Interviewer: The target is a putative 5-carboxymethyl-2-hydroxymuconate delta-isomerase from Microscilla, with this sequence: MPHFVIECNQSIIERKKPEEVVQAVFDVANASGLFDVQNIKVRLNPYQYYLTANTQADFIHVFARIMEGRTTEMKSILAKKITACLVEMFPNVASVSVDVSDLEKATYCNKRMLS

The starting nanobody is: QVQLQESGGGLVQAGGSLRLSCAVSGSFKRIPAVDWYRQAPGKQRELVASLVRDESPDYADSVKGRFTITRDNAKNTVYLQMNSLKPEDTAVYYCHALVLPKGGGPGLSFYWGQGTQVTVSS

This is the structural model for those sequences.
């Protein structure tokens, strides 16, 4: 059920294969111990049109949506580790950020819940 | 090629102290994140302390104020200072790190140590 959406500009995936970036975020999420490995979903969406600091400077942002019930500290550690991983992969990208937010149990649904 | 080895575990009386060490060896460039986890018998492995780059450390609520994670970059060693130990702290303690290896091998990866036993008697 956790979803990790990586957003970046196109030139990011010209420097590293998108599969490597997806795998890196997957590995951080898996190592956290917060999730069943079978439930972790990671995807990458490159943007052709964007502004960062009023220019086309590189950026990477990750939206991490996880089931509610984890502490703020657990979420903070997850965000810090994903950010550190991406900064190491892309040391010359100034704008790297991660947002961890809760999925509300009452309004989240997947196929398994309907069977 | 990269290996993590914990040491400093043992038997200690309640209220006592121990300092765990985790030596990182092998061919690597940087260690951006280091953690300590623990696993008590019959329980799931839980995070104890985490240190990411130069940020303030994070701690589990159960150990705040008693445990301190630090690192010595010159020695490539991570420490866990454990004070005011309680029987509930009895567990195998694992070092965990995000490491950037040297050379043409795989890139940034996570590594686990083998664990060191800490036993706190009442």
């Amino acid at each position: 059920m956790p979803h990790f959406v990586i957003e970046c500009n196109q030139s990011i995936i010209e420097r590293k294969k998108p599969e490597e970036v997806v795998q890196a975020v997957f590995d951080v999420a898996n190592a956290s111990g917060l999730f069943d490995v079978q439930n972790i979903k990671v995807r990458l969406n490159p943007y052709q049109y964007y502004l960062t600091a009023n220019t086309q400077a590189d950026f990477i942002h990750v939206f991490a949506r996880i089931m509610e019930g984890r502490t703020t500290e657990m979420k903070s550690i997850l965000a810090k580790k994903i950010t550190a991983c991406l900064v190491e992969m892309f040391p010359n990208v100034a704008s790297v950020s991660v947002d961890v937010s809760d999925l509300e149990k009452a309004t989240y649904c997947n196929k398994r819940m309907l069977s | 090629q990269v290996q993590l080895q914990e040491s400093g575990g043992g038997l200690v009386q309640a209220g006592g102290s121990l300092r765990l060490s985790c030596a990182v060896s092998g061919s690597f460039k940087r260690i951006p994140a280091v953690d300590w986890y623990r696993q008590a018998p019959g329980k799931q492995r839980e995070l104890v302390a985490s240190l990411v780059r130069d940020e303030s450390p994070d701690y589990a609520d159960s150990v705040k104020g008693r445990f301190t994670i630090t690192r010595d970059n010159a020695k490539n060693t991570v420490y866990l200072q454990m004070n005011s130990l309680k029987p509930e702290d009895t567990a195998v303690y694992y070092c965990h790190a995000l490491v950037l290896p040297k050379g043409g091998g795989p890139g940034l990866s996570f590594y686990w140590g083998q664990g060191t036993q800490v036993t706190v008697s009442s």

Designer: All structures and binding outcomes here are computed predictions, not measurements.

Interviewer: Numbering each chain sequentially, could the binder mutation S50N boost affinity?

Designer: No, it is predicted to reduce binding. S50, in CDR2, rests against the target's I77, whereas the N50 candidate has no reliably modelled binding position. Asparagine may be too bulky for a spot that suits serine.

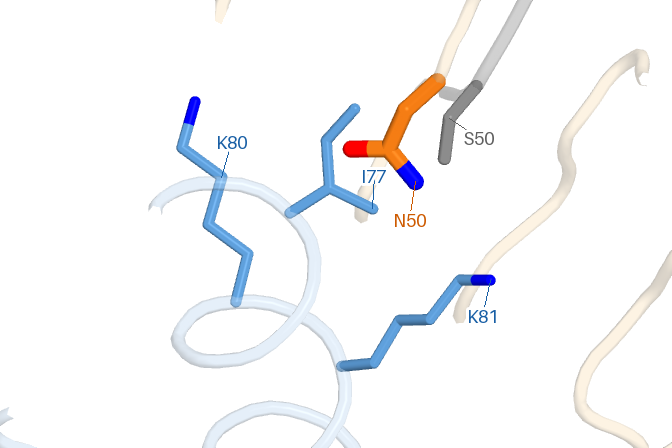
S50N is shown with the old side chain in gray, the new one in orange, and target residues I77, K80 and K81 in blue. Dashes in these pictures mark polar contacts in a single prediction; only those that persist from model to model count as bonds in the text.

Interviewer: Is the V52A candidate going to bind worse?

Designer: Yes, worse, by prediction. V52 in CDR2 lies against the target's K80, and with alanine the binder's placement becomes uncertain. Lysine has a long hydrocarbon stem, which valine's two methyl groups probably cover better than alanine can.

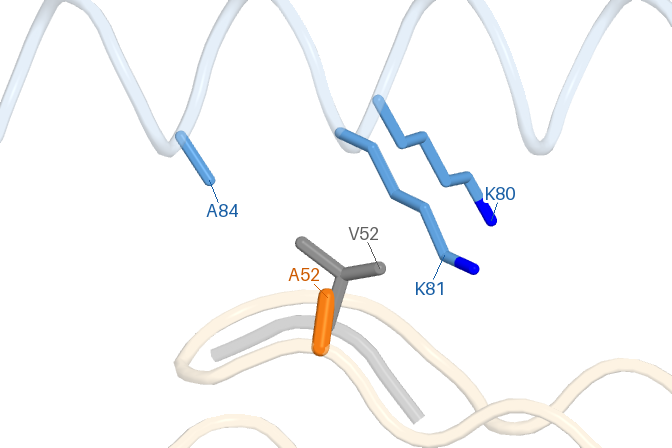
V52A is laid onto the earlier design's pose beside target residues K80, K81 and A84.

Interviewer: Predict the direction in which F110M shifts affinity.

Designer: Neither direction; predicted affinity is about unchanged, so F110 stays. This CDR3 ring touches the target's D27, V28 and A31. Methionine keeps the first two contacts, suggesting that a flexible hydrophobic side chain is an adequate substitute.

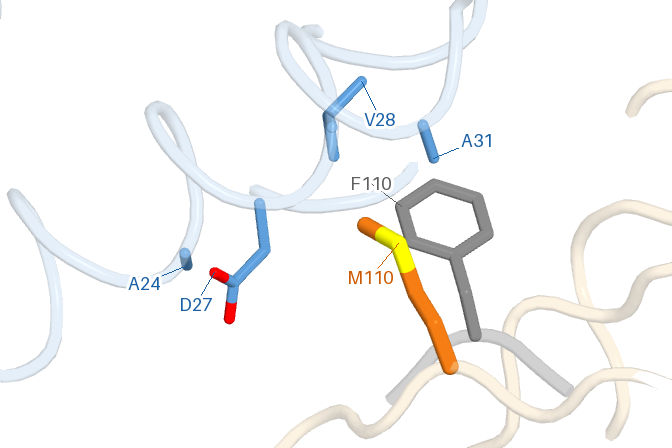
F110M is shown with target residues A24, D27, V28 and A31.

Interviewer: Could P106L strengthen binding?

Designer: No, binding is expected to stay level. P106 in CDR3 has no consistent partner, while leucine reaches the target's K16 and E20. Both are charged, so they may offer little reward for a hydrophobic group. Proline is retained.

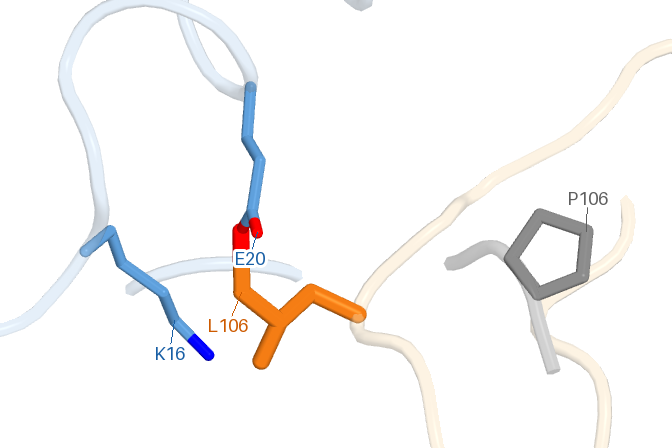
P106L is shown near target residues K16 and E20, with the old binder laid onto the new pose.

Interviewer: Will D35L bind the target worse?

Designer: Yes, the prediction is worse. D35 in CDR1 forms a salt bridge with the target's K81. Leucine has a similar branched shape but no charge, and the candidate cannot be placed with confidence. The charge pair probably helps anchor the binder.

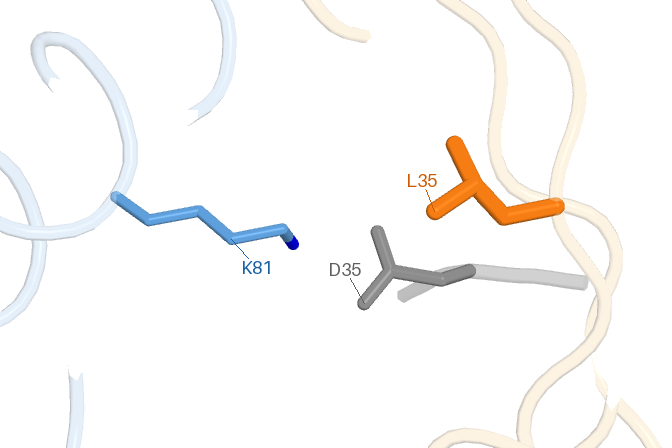
D35L is shown with target residue K81.

Interviewer: Which way does V52D move affinity?

Designer: Downward; modelled affinity drops. Valine's contact with the target's K80 gives way to an uncertain complex. An acid beside a lysine might seem attractive, but I infer that this position needs nonpolar contact, and stripping water from a carboxylate is costly.

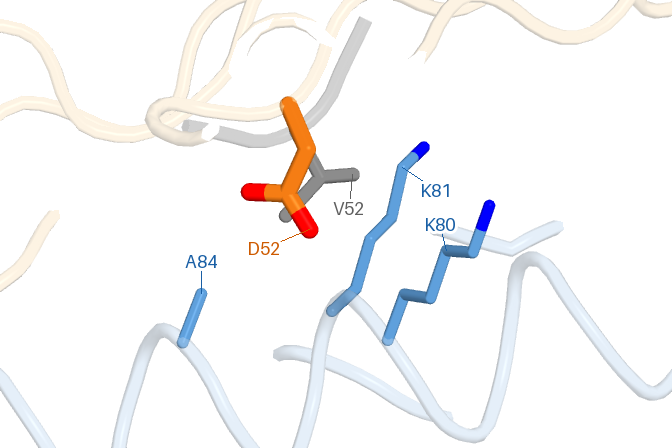
V52D is superimposed on the earlier design's pose with target residues K80, K81 and A84.

Interviewer: Could F110V improve affinity?

Designer: No, predicted binding stays level, and the starting sequence remains the best design so far. Of the target's D27, V28 and A31, valine touches only A31, while the binder's L98 shifts from target C85 to V28. That shift may compensate, and position 110 seems tolerant of different hydrophobic shapes.

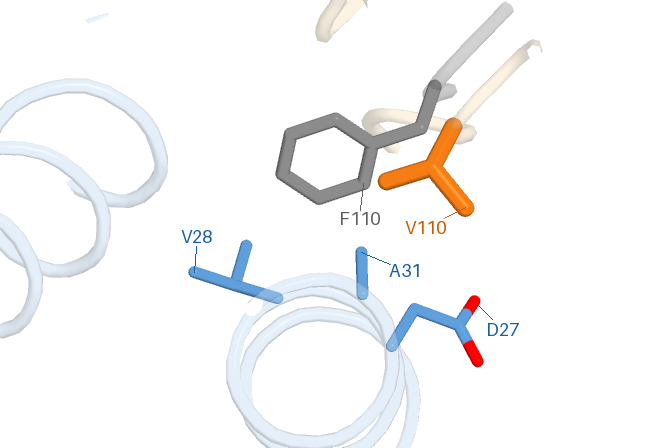
F110V is shown with target residues D27, V28 and A31.

Interviewer: Is E55F going to bind worse?

Designer: No, it is predicted to bind far better, and becomes the best design so far. E55 in CDR2 only grazes the target's K80, whereas phenylalanine settles against K80 and T83. The ring plausibly covers the lysine stem and the threonine methyl group. Elsewhere, the binder's A33 and V52 gain contact with target K81, and its S56 backbone hydrogen-bonds to K80, although its L98 leaves target C85.

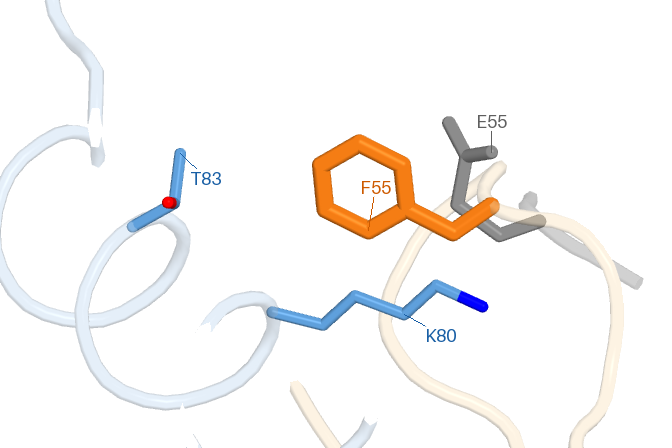
E55F is shown with target residues K80 and T83.

Interviewer: In which direction does D58Y shift affinity?

Designer: Downward, in the prediction, so D58 stays. This CDR2 aspartate hydrogen-bonds to the target's S76, touches I77 and forms a salt bridge with K80. Tyrosine lies against target E73, M74 and I77 but makes neither polar interaction. The binder also loses contacts through A33, L47 and the S56 backbone, while L98 regains target C85. The larger surface apparently cannot repay those losses.

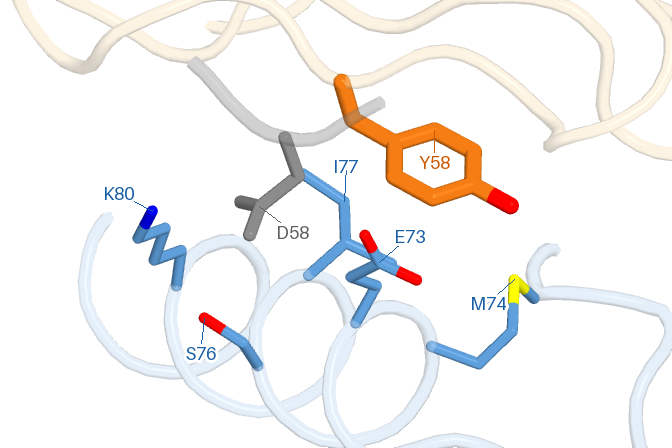
D58Y is shown with target residues E73, M74, S76, I77 and K80.

Interviewer: Could F55I boost binding?

Designer: No, it greatly reduces predicted binding. Where phenylalanine covers the target's K80 and T83, isoleucine just brushes K80. The binder's A33 and V52 lose target K81, and its R53 loses A84. Its Y37 gains a hydrogen bond to the target's A31 backbone and its L98 touches C85, without rescuing the candidate. Hydrophobicity alone seems insufficient; the ring's reach and flat face probably matter.

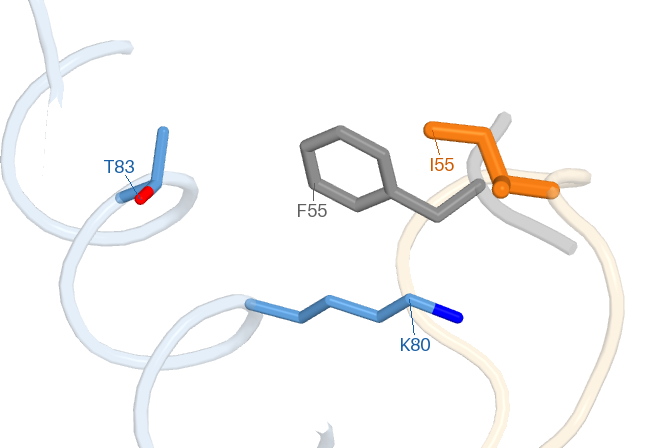
F55I is shown with target residues K80 and T83.

Interviewer: Will the V52E candidate bind worse?

Designer: Yes, far worse, as modelled. V52 now sits against both K80 and K81 of the target, and glutamate leaves no dependable arrangement of the complex. Its extra length over aspartate does not help, which supports a need for compact nonpolar contact here.

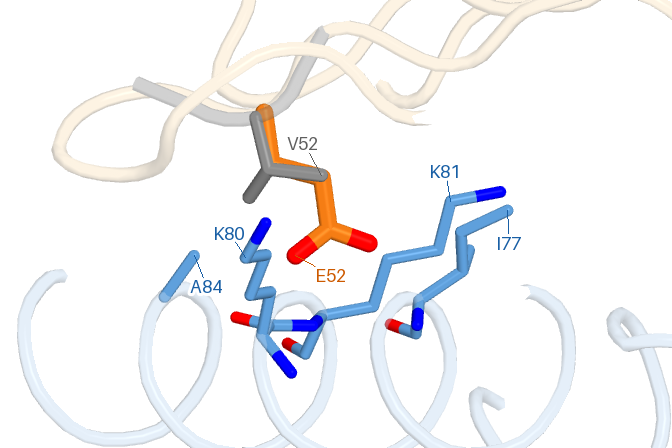
V52E is laid onto the earlier design's pose with target residues I77, K80, K81 and A84.

Interviewer: Predict how P32L shifts affinity.

Designer: Upward; predicted affinity rises, and L32 joins F55 in the best design so far. P32 in CDR1 rests on the target's E88, while leucine only skims C85 and E88, and the binder's R53 loses target A84. These contacts do not explain the gain. Removing proline might relax the loop, but that is conjecture.

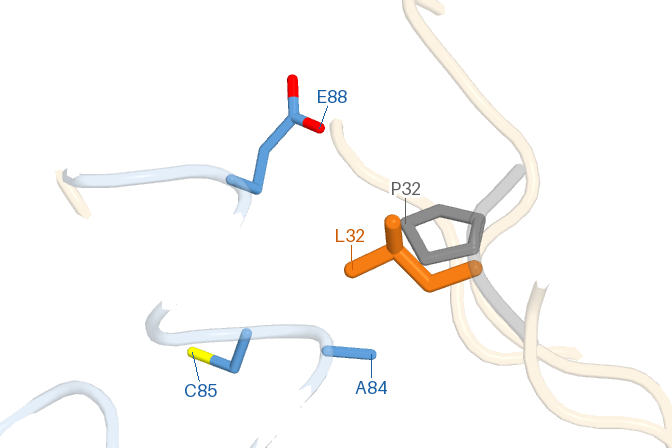
P32L is shown with target residues A84, C85 and E88.

Interviewer: Could F55D raise affinity?

Designer: No, computed binding falls sharply. The ring's contacts with the target's K80 and T83 vanish, and aspartate finds no lasting partner, though the binder's R53 recovers target A84. Like glutamate and isoleucine, it presumably cannot supply the broad surface that phenylalanine does.

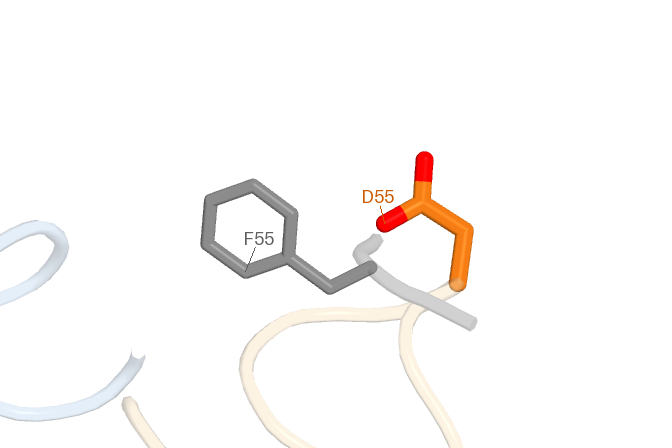
F55D is shown with the old binder laid onto the new pose and no target residue close enough to draw.

Interviewer: Is D35R going to bind worse?

Designer: Yes, it is expected to bind far worse. D35 pairs with the target's K81, and with arginine no convincing binding position emerges. A large positive side chain likely repels or crowds that lysine. Together with the leucine result, this points to a need for the negative charge.

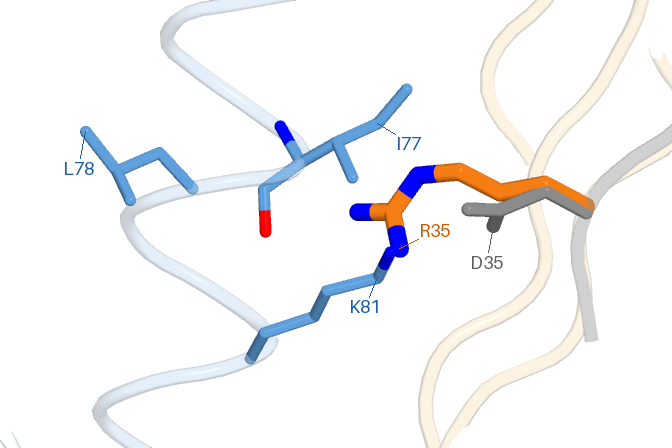
D35R is superimposed on the earlier design's pose with target residues I77, L78 and K81.

Interviewer: Which way does S56D move affinity?

Designer: Neither way; predicted affinity is about the same, so serine stays. Both residues at this CDR2 position hydrogen-bond to the target's K80 through their backbone, which probably explains why the side chain matters little.

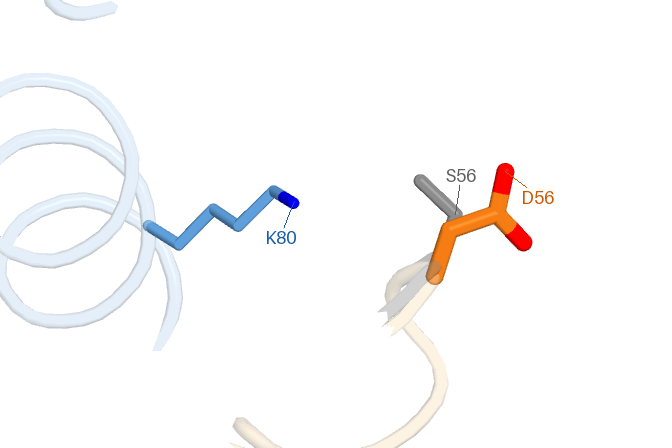
S56D is shown with target residue K80.

Interviewer: Could R30N boost affinity?

Designer: Yes, it is predicted to improve binding, and it is carried forward. In CDR1, arginine's salt bridge with the target's E88 becomes a hydrogen bond from asparagine. The binder's L32, L100 and P106 gain contacts with target A84, C85 and Q23, respectively. Meanwhile its K64 loses a salt bridge with target E73, and its F110 leaves A31. The shorter side chain may let CDR1 and CDR3 settle more favorably.

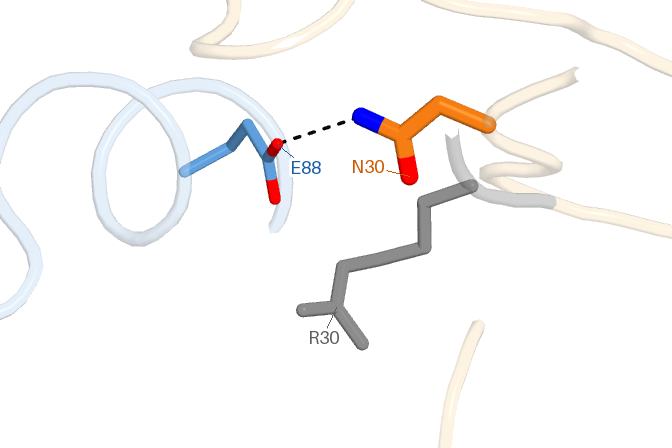
R30N is shown with target residue E88.

Interviewer: Which design is best overall?

Designer: The one carrying R30N, P32L and E55F. It is predicted to bind far better than the start, with a confidently modelled interface. Its sequence is: QVQLQESGGGLVQAGGSLRLSCAVSGSFKNILAVDWYRQAPGKQRELVASLVRDFSPDYADSVKGRFTITRDNAKNTVYLQMNSLKPEDTAVYYCHALVLPKGGGPGLSFYWGQGTQVTVSS

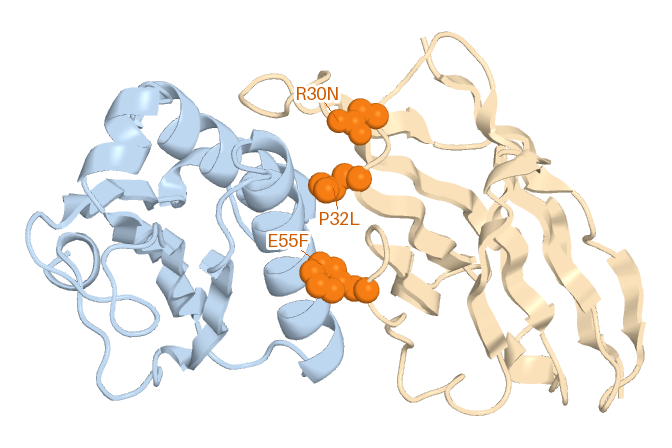
The whole final complex is shown with the target in pale blue, the binder in pale orange, and side chains that differ from the start as orange spheres.

Interviewer: What does this target want from a binder?

Designer: The predictions favor a close fit around the target's helical K80 and K81, combining charge pairing with nonpolar cover. On the binder, that means aspartates at 35 and 58 for the salt bridges, a compact valine at 52 against both lysines, and an aromatic ring at 55 over K80 and T83. A small serine at 50 suits the spot beside target I77.

Near the target's A84 and E88, they favor leucine at binder position 32 and a short hydrogen-bonding asparagine at 30, while the binder's R53 keeps a salt bridge to E88. CDR3 extends the interface to target E20, Q23, D27 and V28, but the mutations tried at binder positions 106 and 110, like the one at 56, make little predicted difference.

The changes to avoid are removing the acids at 35 or 58, enlarging 50 to asparagine, shrinking 52, and giving up the ring at 55. Acids at 52 and 55 are also disfavored: a nearby target lysine is not enough to make a negative charge useful.